How does a binder cover a surface where arginines and an aspartate lie among aromatic and aliphatic side chains? That is the chemical problem at this site on a DUF4258 domain-containing protein from Gammaproteobacteria, and the binder here is a nanobody. Every structure and every effect on binding described below comes from computation, not experiment.

Target sequence: MRPDCSSVIFSGHAVTRMFERSITKEEVMKAVALGEVIRFYPDDRPHPSYLMLWKGQGRVLHVVLARDEGTGACYIITVYQPSLEIWDSDYRNRRK

Starting nanobody: QVQLQESGGGLVQPGGSLRLSCAASGFTIGIYNMYWVRQAPEKGLEWVSTITSGGGNGYYKDSVKGRFTVSRDNAKNTLYLQMNSLKPEDAAQYYCATINYDASRKEYRGQGTQVTVSS

Predicted structure:
Amino acid sequence: MRPDCSSVIFSGHAVTRMFERSITKEEVMKAVALGEVIRFYPDDRPHPSYLMLWKGQGRVLHVVLARDEGTGACYIITVYQPSLEIWDSDYRNRRK
Amino acid sequence: QVQLQESGGGLVQPGGSLRLSCAASGFTIGIYNMYWVRQAPEKGLEWVSTITSGGGNGYYKDSVKGRFTVSRDNAKNTLYLQMNSLKPEDAAQYYCATINYDASRKEYRGQGTQVTVSS
């Protein structure tokens, strides 16, 4: 179920959030390559989207991306460090 | 507070044109992907068009390609849908929408504007 990204393109929104949140391009690239898909939205338009979880290097990241199935290009929509105020301790499910 | 307000609907003859507007407040338009969706009586919501954040690439449902154009005006914080060559099957309540992926995929949609195509 992993997004098979032939290229990775950062939206202006994603770059802004990375700057504000001190998240590097290198970290996002690792999350895309090695992270876990915890949500898949096949009906998102124009492209299906994915929520990726990455735990590494003392950080936990959620990366939201959309993949163009025709070209294989992946567009990074946003990136954040999930808060335990919102997410369970595994960062996979929202708190009830 | 995010708000979306559609306008520009009305009655038009087949082959006619309308331009819908969606005024946004509580966020800067263009930082999110923006969507147009529509709903005809007794039908579910149907995706019509998306304009992506940043550069603003437009995507369209096949049945409206070449007839509809999505755009935005950052200075007015407003999303548009230019609808040309309207057909009776385009009659619907039209909504603009967005998804805030930073807020765990929180969805926003306006109250809609009605498009009627008289035959």

Numbering is sequential along each chain and follows no antibody scheme. Each mutant is compared with the parent sequence, meaning the best design so far, which stays the same unless a change is carried forward.

Problem: What happens on changing Arg105 to Gly in the binder's third binding loop, CDR3?

Solution: A large loss is predicted. Arg105 lies against target Tyr41 and forms a salt bridge with target Asp44. Glycine has no side chain for either job, and the mutant cannot be placed reliably on the target.

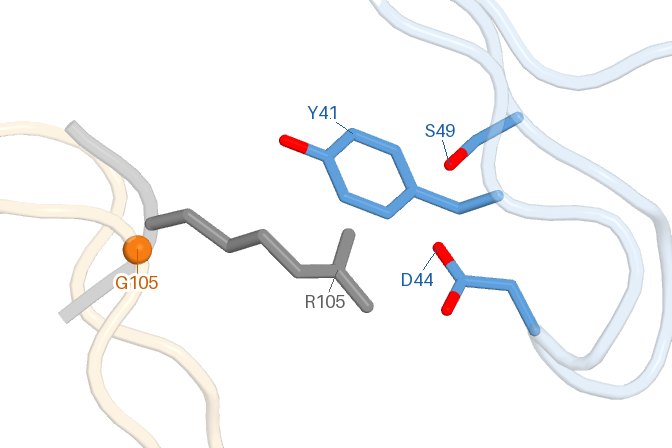
Arg105 (gray) to Gly (orange), overlaid on the parent pose, with target Tyr41, Asp44 and Ser49 in blue. The close-ups each come from a single predicted structure, whose polar contacts are dashed; the text follows the consensus of the predictions, so the two can differ.

Problem: How does the binder fare with Arg105 to Trp?

Solution: It is predicted to bind far more weakly. Tryptophan could in principle stack on target Tyr41, but it offers no positive charge to target Asp44. No dependable binding arrangement emerges.

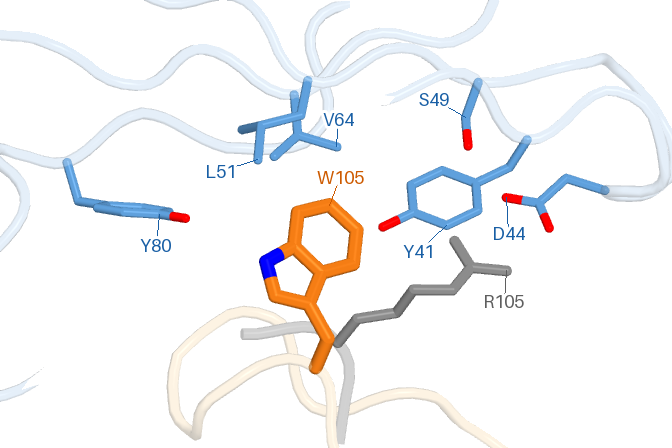
Arg105 to Trp, overlaid on the parent pose, near target Tyr41, Asp44 and Tyr80.

Problem: What follows from changing binder Asp102 to Gly, also in CDR3?

Solution: This is predicted to be severely damaging. On the target, Asp102 forms salt bridges with the helical residues Arg17 and Arg21 and hydrogen bonds with His13 and Thr78. Glycine removes the carboxylate at the center of this network, which probably explains why the binder's placement becomes uncertain.

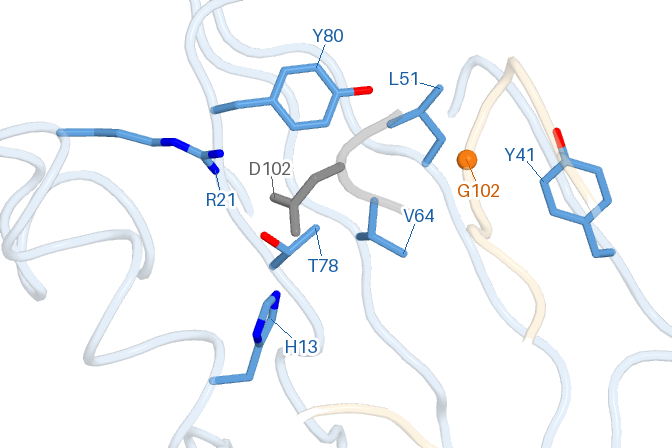
Asp102 to Gly, overlaid on the parent pose, near target His13, Arg21 and Thr78.

Problem: What does changing binder Arg105 to Asn do?

Solution: It brings a large predicted loss, with no trustworthy pose. Asparagine is polar but neutral, and probably too short to reproduce arginine's contacts with target Tyr41 and Asp44.

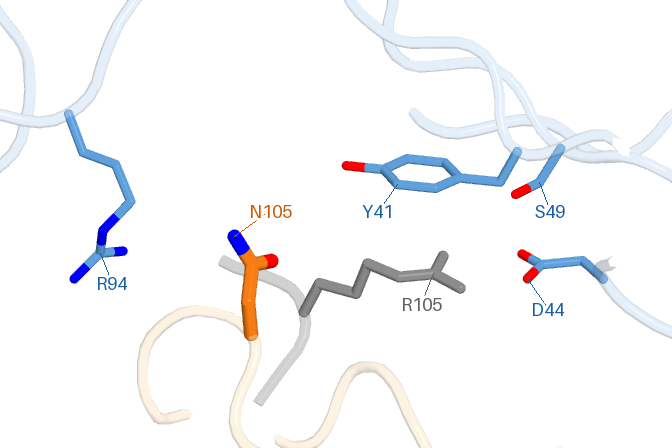
Arg105 to Asn, overlaid on the parent pose, near target Tyr41 and Asp44.

Problem: In the binder's CDR1, what is the effect of Ile31 to Asp?

Solution: The mutant is predicted to bind more tightly and becomes the parent sequence. Both residues hydrogen-bond to target His13 through their backbone, so the contacts do not explain the gain. An acidic side chain may simply suit the neighborhood of the target's basic helix.

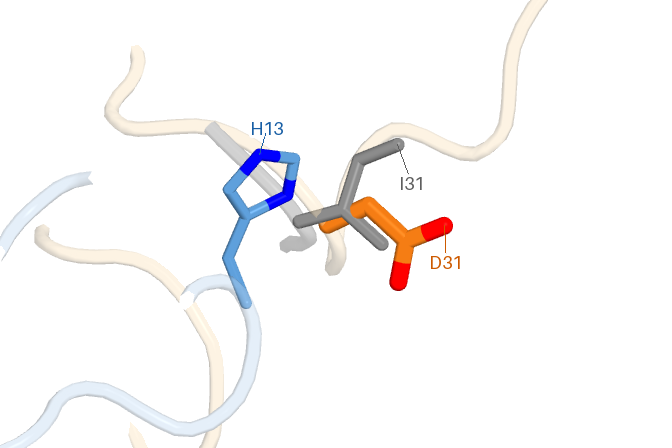
Ile31 to Asp beside target His13.

Problem: How does Ser104 to Val, in CDR3, affect the binder?

Solution: It gives a predicted gain and is carried forward. Valine rests against target Arg94, as serine does, while the backbone of binder Ala103 gains hydrogen bonds to target Tyr80 and Trp87. The branched side chain may steady the loop in a shape that allows those bonds.

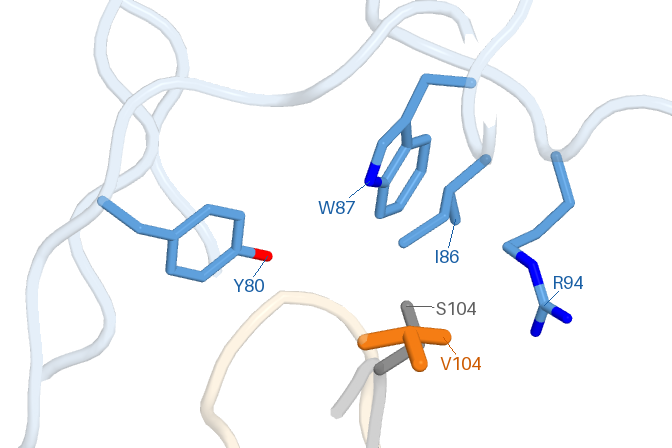
Ser104 to Val among target Tyr80, Ile86, Trp87 and Arg94.

Problem: In this new parent sequence, what comes of Arg105 to Ile?

Solution: Much weaker binding is predicted, and the pose is unreliable. Isoleucine supplies hydrocarbon that might meet target Tyr41, but it cannot replace the salt bridge to target Asp44.

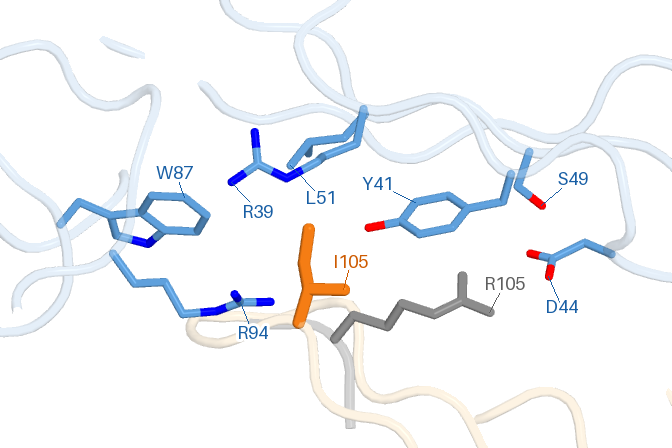
Arg105 to Ile near target Tyr41, Asp44 and Trp87.

Problem: What if binder Ala103, in CDR3, changes to Gly?

Solution: The change is predicted to be advantageous and joins the parent sequence. The backbone keeps its hydrogen bond to target Trp87 and loses the one to target Tyr80, while binder Val104 now reaches target Ile86. Removing the methyl group may let the loop settle into packing that outweighs the lost bond.

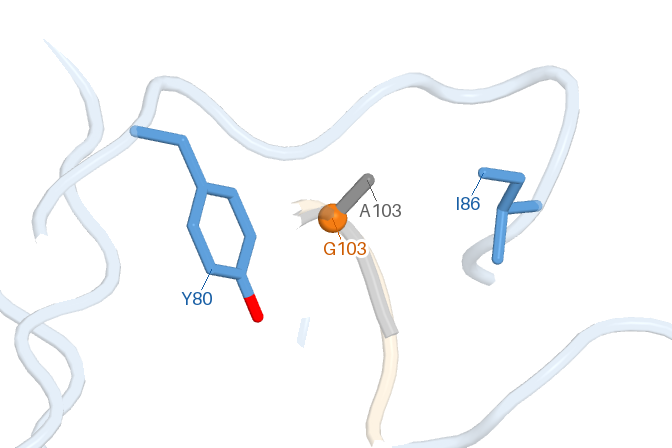
Ala103 to Gly beside target Tyr80 and Ile86.

Problem: At the same binder position, how does Gly103 to Thr compare?

Solution: The result is a predicted loss. The backbone bonds to both Tyr80 and Trp87 of the target again, but binder Val104 leaves target Ile86, and binder Asp102 no longer nestles against target Thr78. As with alanine, a side chain here seems to hinder its neighbors' fit.

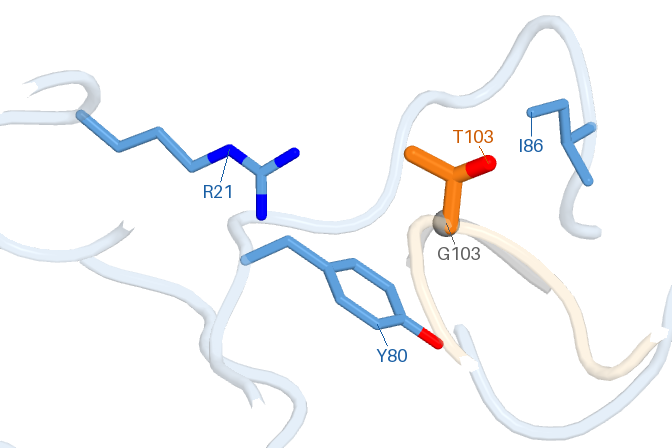
Gly103 to Thr with target Arg21, Tyr80 and Ile86.

Problem: In the binder's CDR2, what does Thr50 to Gln do?

Solution: It is predicted to be damaging. Threonine hydrogen-bonds to the backbone of target Arg45 and sits against target Pro46, whereas glutamine only leans on Arg45. Binder Tyr35 picks up packing and a hydrogen bond with Arg45, but binder Tyr59 loses Pro46, and target His13 loses its contacts with binder Tyr32 and Asp102. The longer side chain appears to disturb the wider interface.

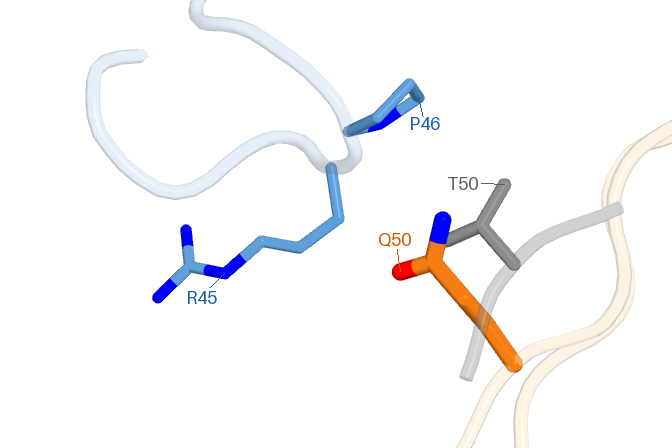
Thr50 to Gln beside target Arg45 and Pro46.

Problem: Elsewhere in CDR2, how does the binder respond to Ser53 to Gly?

Solution: Predicted binding is essentially unchanged, and the parent sequence keeps serine. Neither residue makes a lasting contact with the target, so there is probably little to gain or lose.

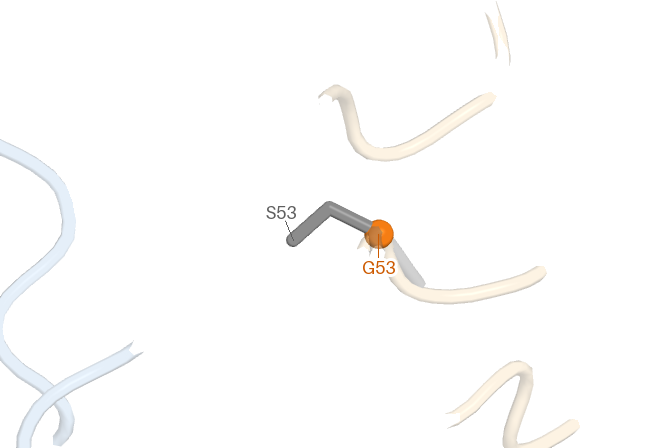
Ser53 to Gly, with no target residue close enough to be drawn.

Problem: What is the effect of Tyr35 to Phe in the binder's CDR1?

Solution: The change is predicted to be tolerated, with no advantage, and is not kept. Either ring only grazes target Arg45, suggesting that the hydroxyl contributes little here.

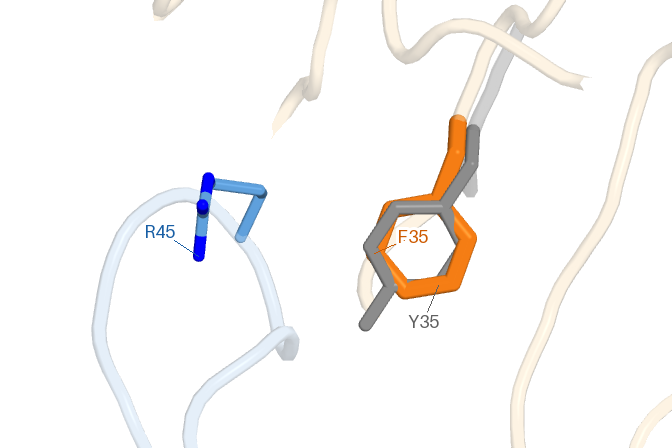
Tyr35 to Phe near target Arg45.

Problem: And the same substitution in the binder's CDR3, Tyr101 to Phe?

Solution: This mutant is predicted to bind more weakly. Phenylalanine stays against target Val64 and Ile77 and also meets target Tyr41 and Ser49, but the hydrogen bond to target Asp44 disappears. The added packing apparently does not make up for the hydroxyl.

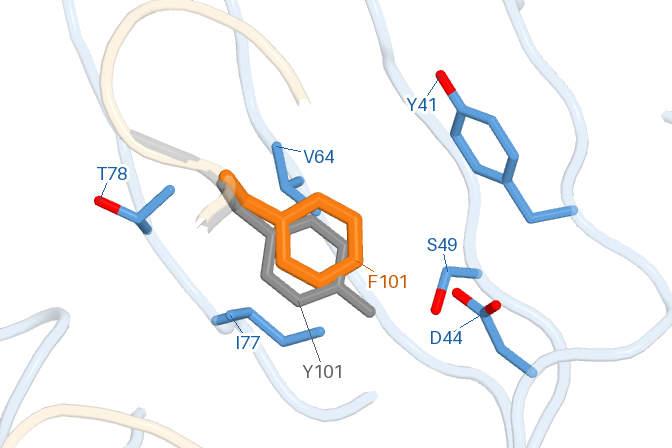
Tyr101 to Phe among target Tyr41, Asp44, Ser49, Val64 and Ile77.

Problem: What results from changing binder Asp102 to Thr?

Solution: The predicted loss is large. Aspartate's bonds to target His13, Arg17, Arg21 and Thr78 give way to packing against target Tyr80. The binder shifts, separating its Gly103 from target Trp87 and its Val104 from target Ile86. A neutral hydroxyl seems unable to stand in for the negative charge.

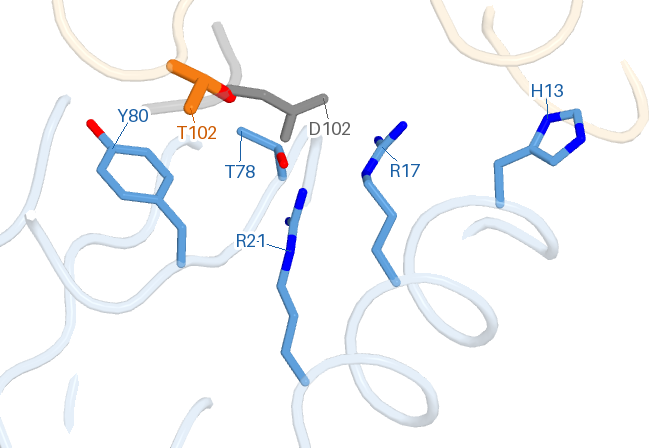
Asp102 to Thr with target His13, Arg17, Arg21, Thr78 and Tyr80.

Problem: How does the binder fare with Val104 to Glu in CDR3?

Solution: It is predicted to bind about as well, and valine stays. Glutamate preserves the packing with target Ile86 and Arg94 and adds a salt bridge to that arginine. The cost of stripping water from the charges may cancel the benefit of pairing them.

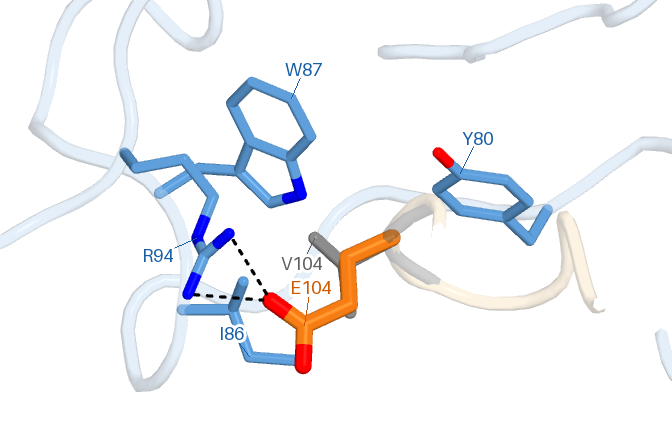
Val104 to Glu near target Ile86, Trp87 and Arg94.

Problem: Back in CDR2, what comes of changing binder Thr50 to Glu?

Solution: This is predicted to be highly damaging. Glutamate still touches target Pro46 but loses the hydrogen bond to the backbone of target Arg45, and forms no salt bridge in exchange. Binder Tyr32 and Val104 also part from target His13 and Ile86, respectively. Like glutamine, it may be too long for this spot.

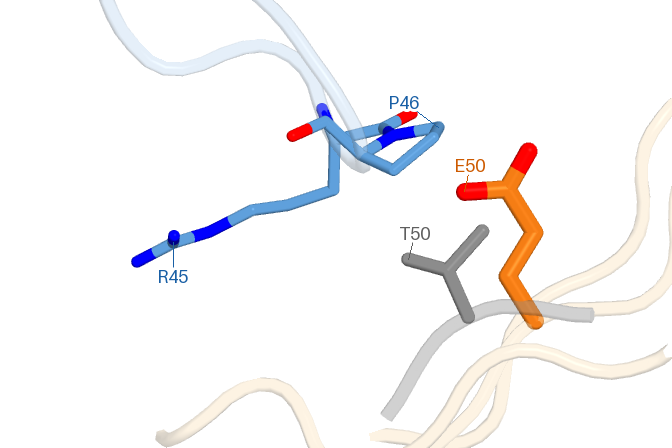
Thr50 to Glu beside target Arg45 and Pro46.

Problem: What does Ile99 to Phe do in the binder's CDR3?

Solution: The mutant is predicted to bind much more weakly. Both residues merely brush target Asp44. Binder Tyr59 gains contact with target His47 while binder Val104 loses target Ile86, which hardly explains so large an effect. The bulkier ring might distort the loop.

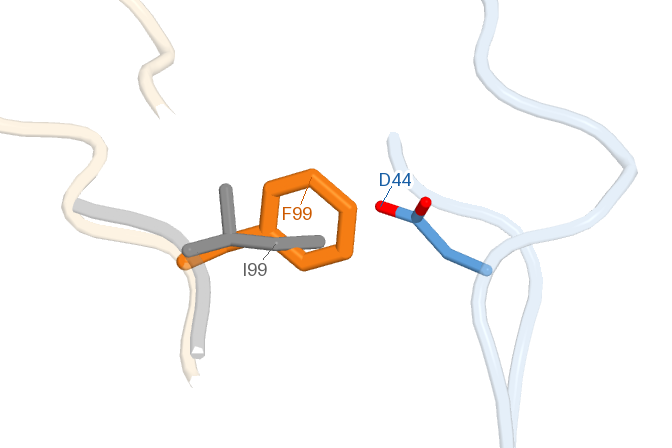
Ile99 to Phe near target Asp44.

Problem: What happens when binder Tyr101 changes to Val?

Solution: A large loss is predicted, and no convincing pose is found. Valine cannot hydrogen-bond to target Asp44 as tyrosine does and, though hydrophobic, is probably too short to cover target Val64 and Ile77.

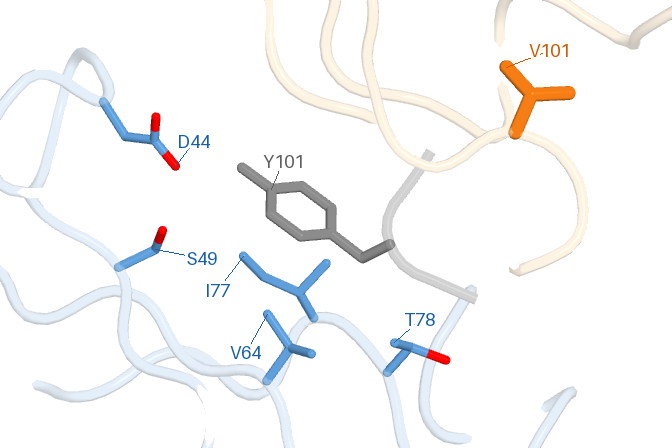
Tyr101 to Val, overlaid on the parent pose, near target Asp44, Val64 and Ile77.

The best design in the series combines Ile31 to Asp, Ser104 to Val and Ala103 to Gly. It is predicted to bind far more tightly than the starting nanobody, with a confidently modelled interface.

Its sequence: QVQLQESGGGLVQPGGSLRLSCAASGFTIGDYNMYWVRQAPEKGLEWVSTITSGGGNGYYKDSVKGRFTVSRDNAKNTLYLQMNSLKPEDAAQYYCATINYDGVRKEYRGQGTQVTVSS

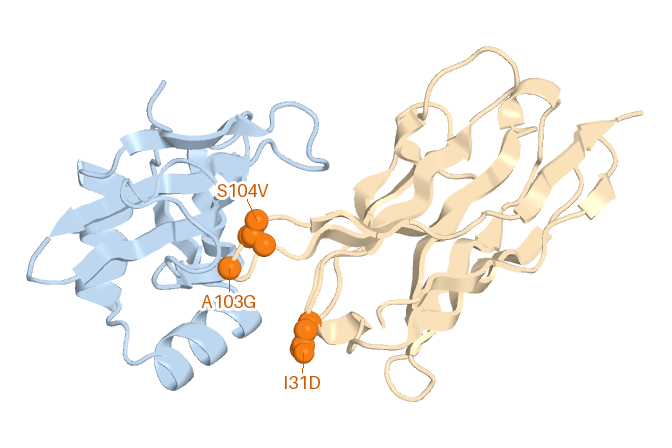
The whole final complex, with the target pale blue, the binder pale orange and side chains that differ from the start as orange spheres.

The predictions favor a binder whose CDR3 carries the interface with matched charges and a polar aromatic ring. Binder position 102 wants aspartate, facing target His13, Arg17, Arg21 and Thr78. Position 105 wants the long, positive side chain of arginine for target Tyr41 and Asp44. Position 101 wants tyrosine, with its ring on target Val64 and Ile77 and its hydroxyl on Asp44.

Around this core, the favored binder has glycine at 103, valine or glutamate at 104 against target Ile86 and Arg94, aspartate rather than isoleucine at 31, and a compact threonine at 50 beside target Arg45 and Pro46. Binder positions 35 and 53 tolerate the small changes tried. The predictions argue against removing the charge at 102 or 105, trimming the tyrosine at 101, or adding bulk at 50, 99 or 103.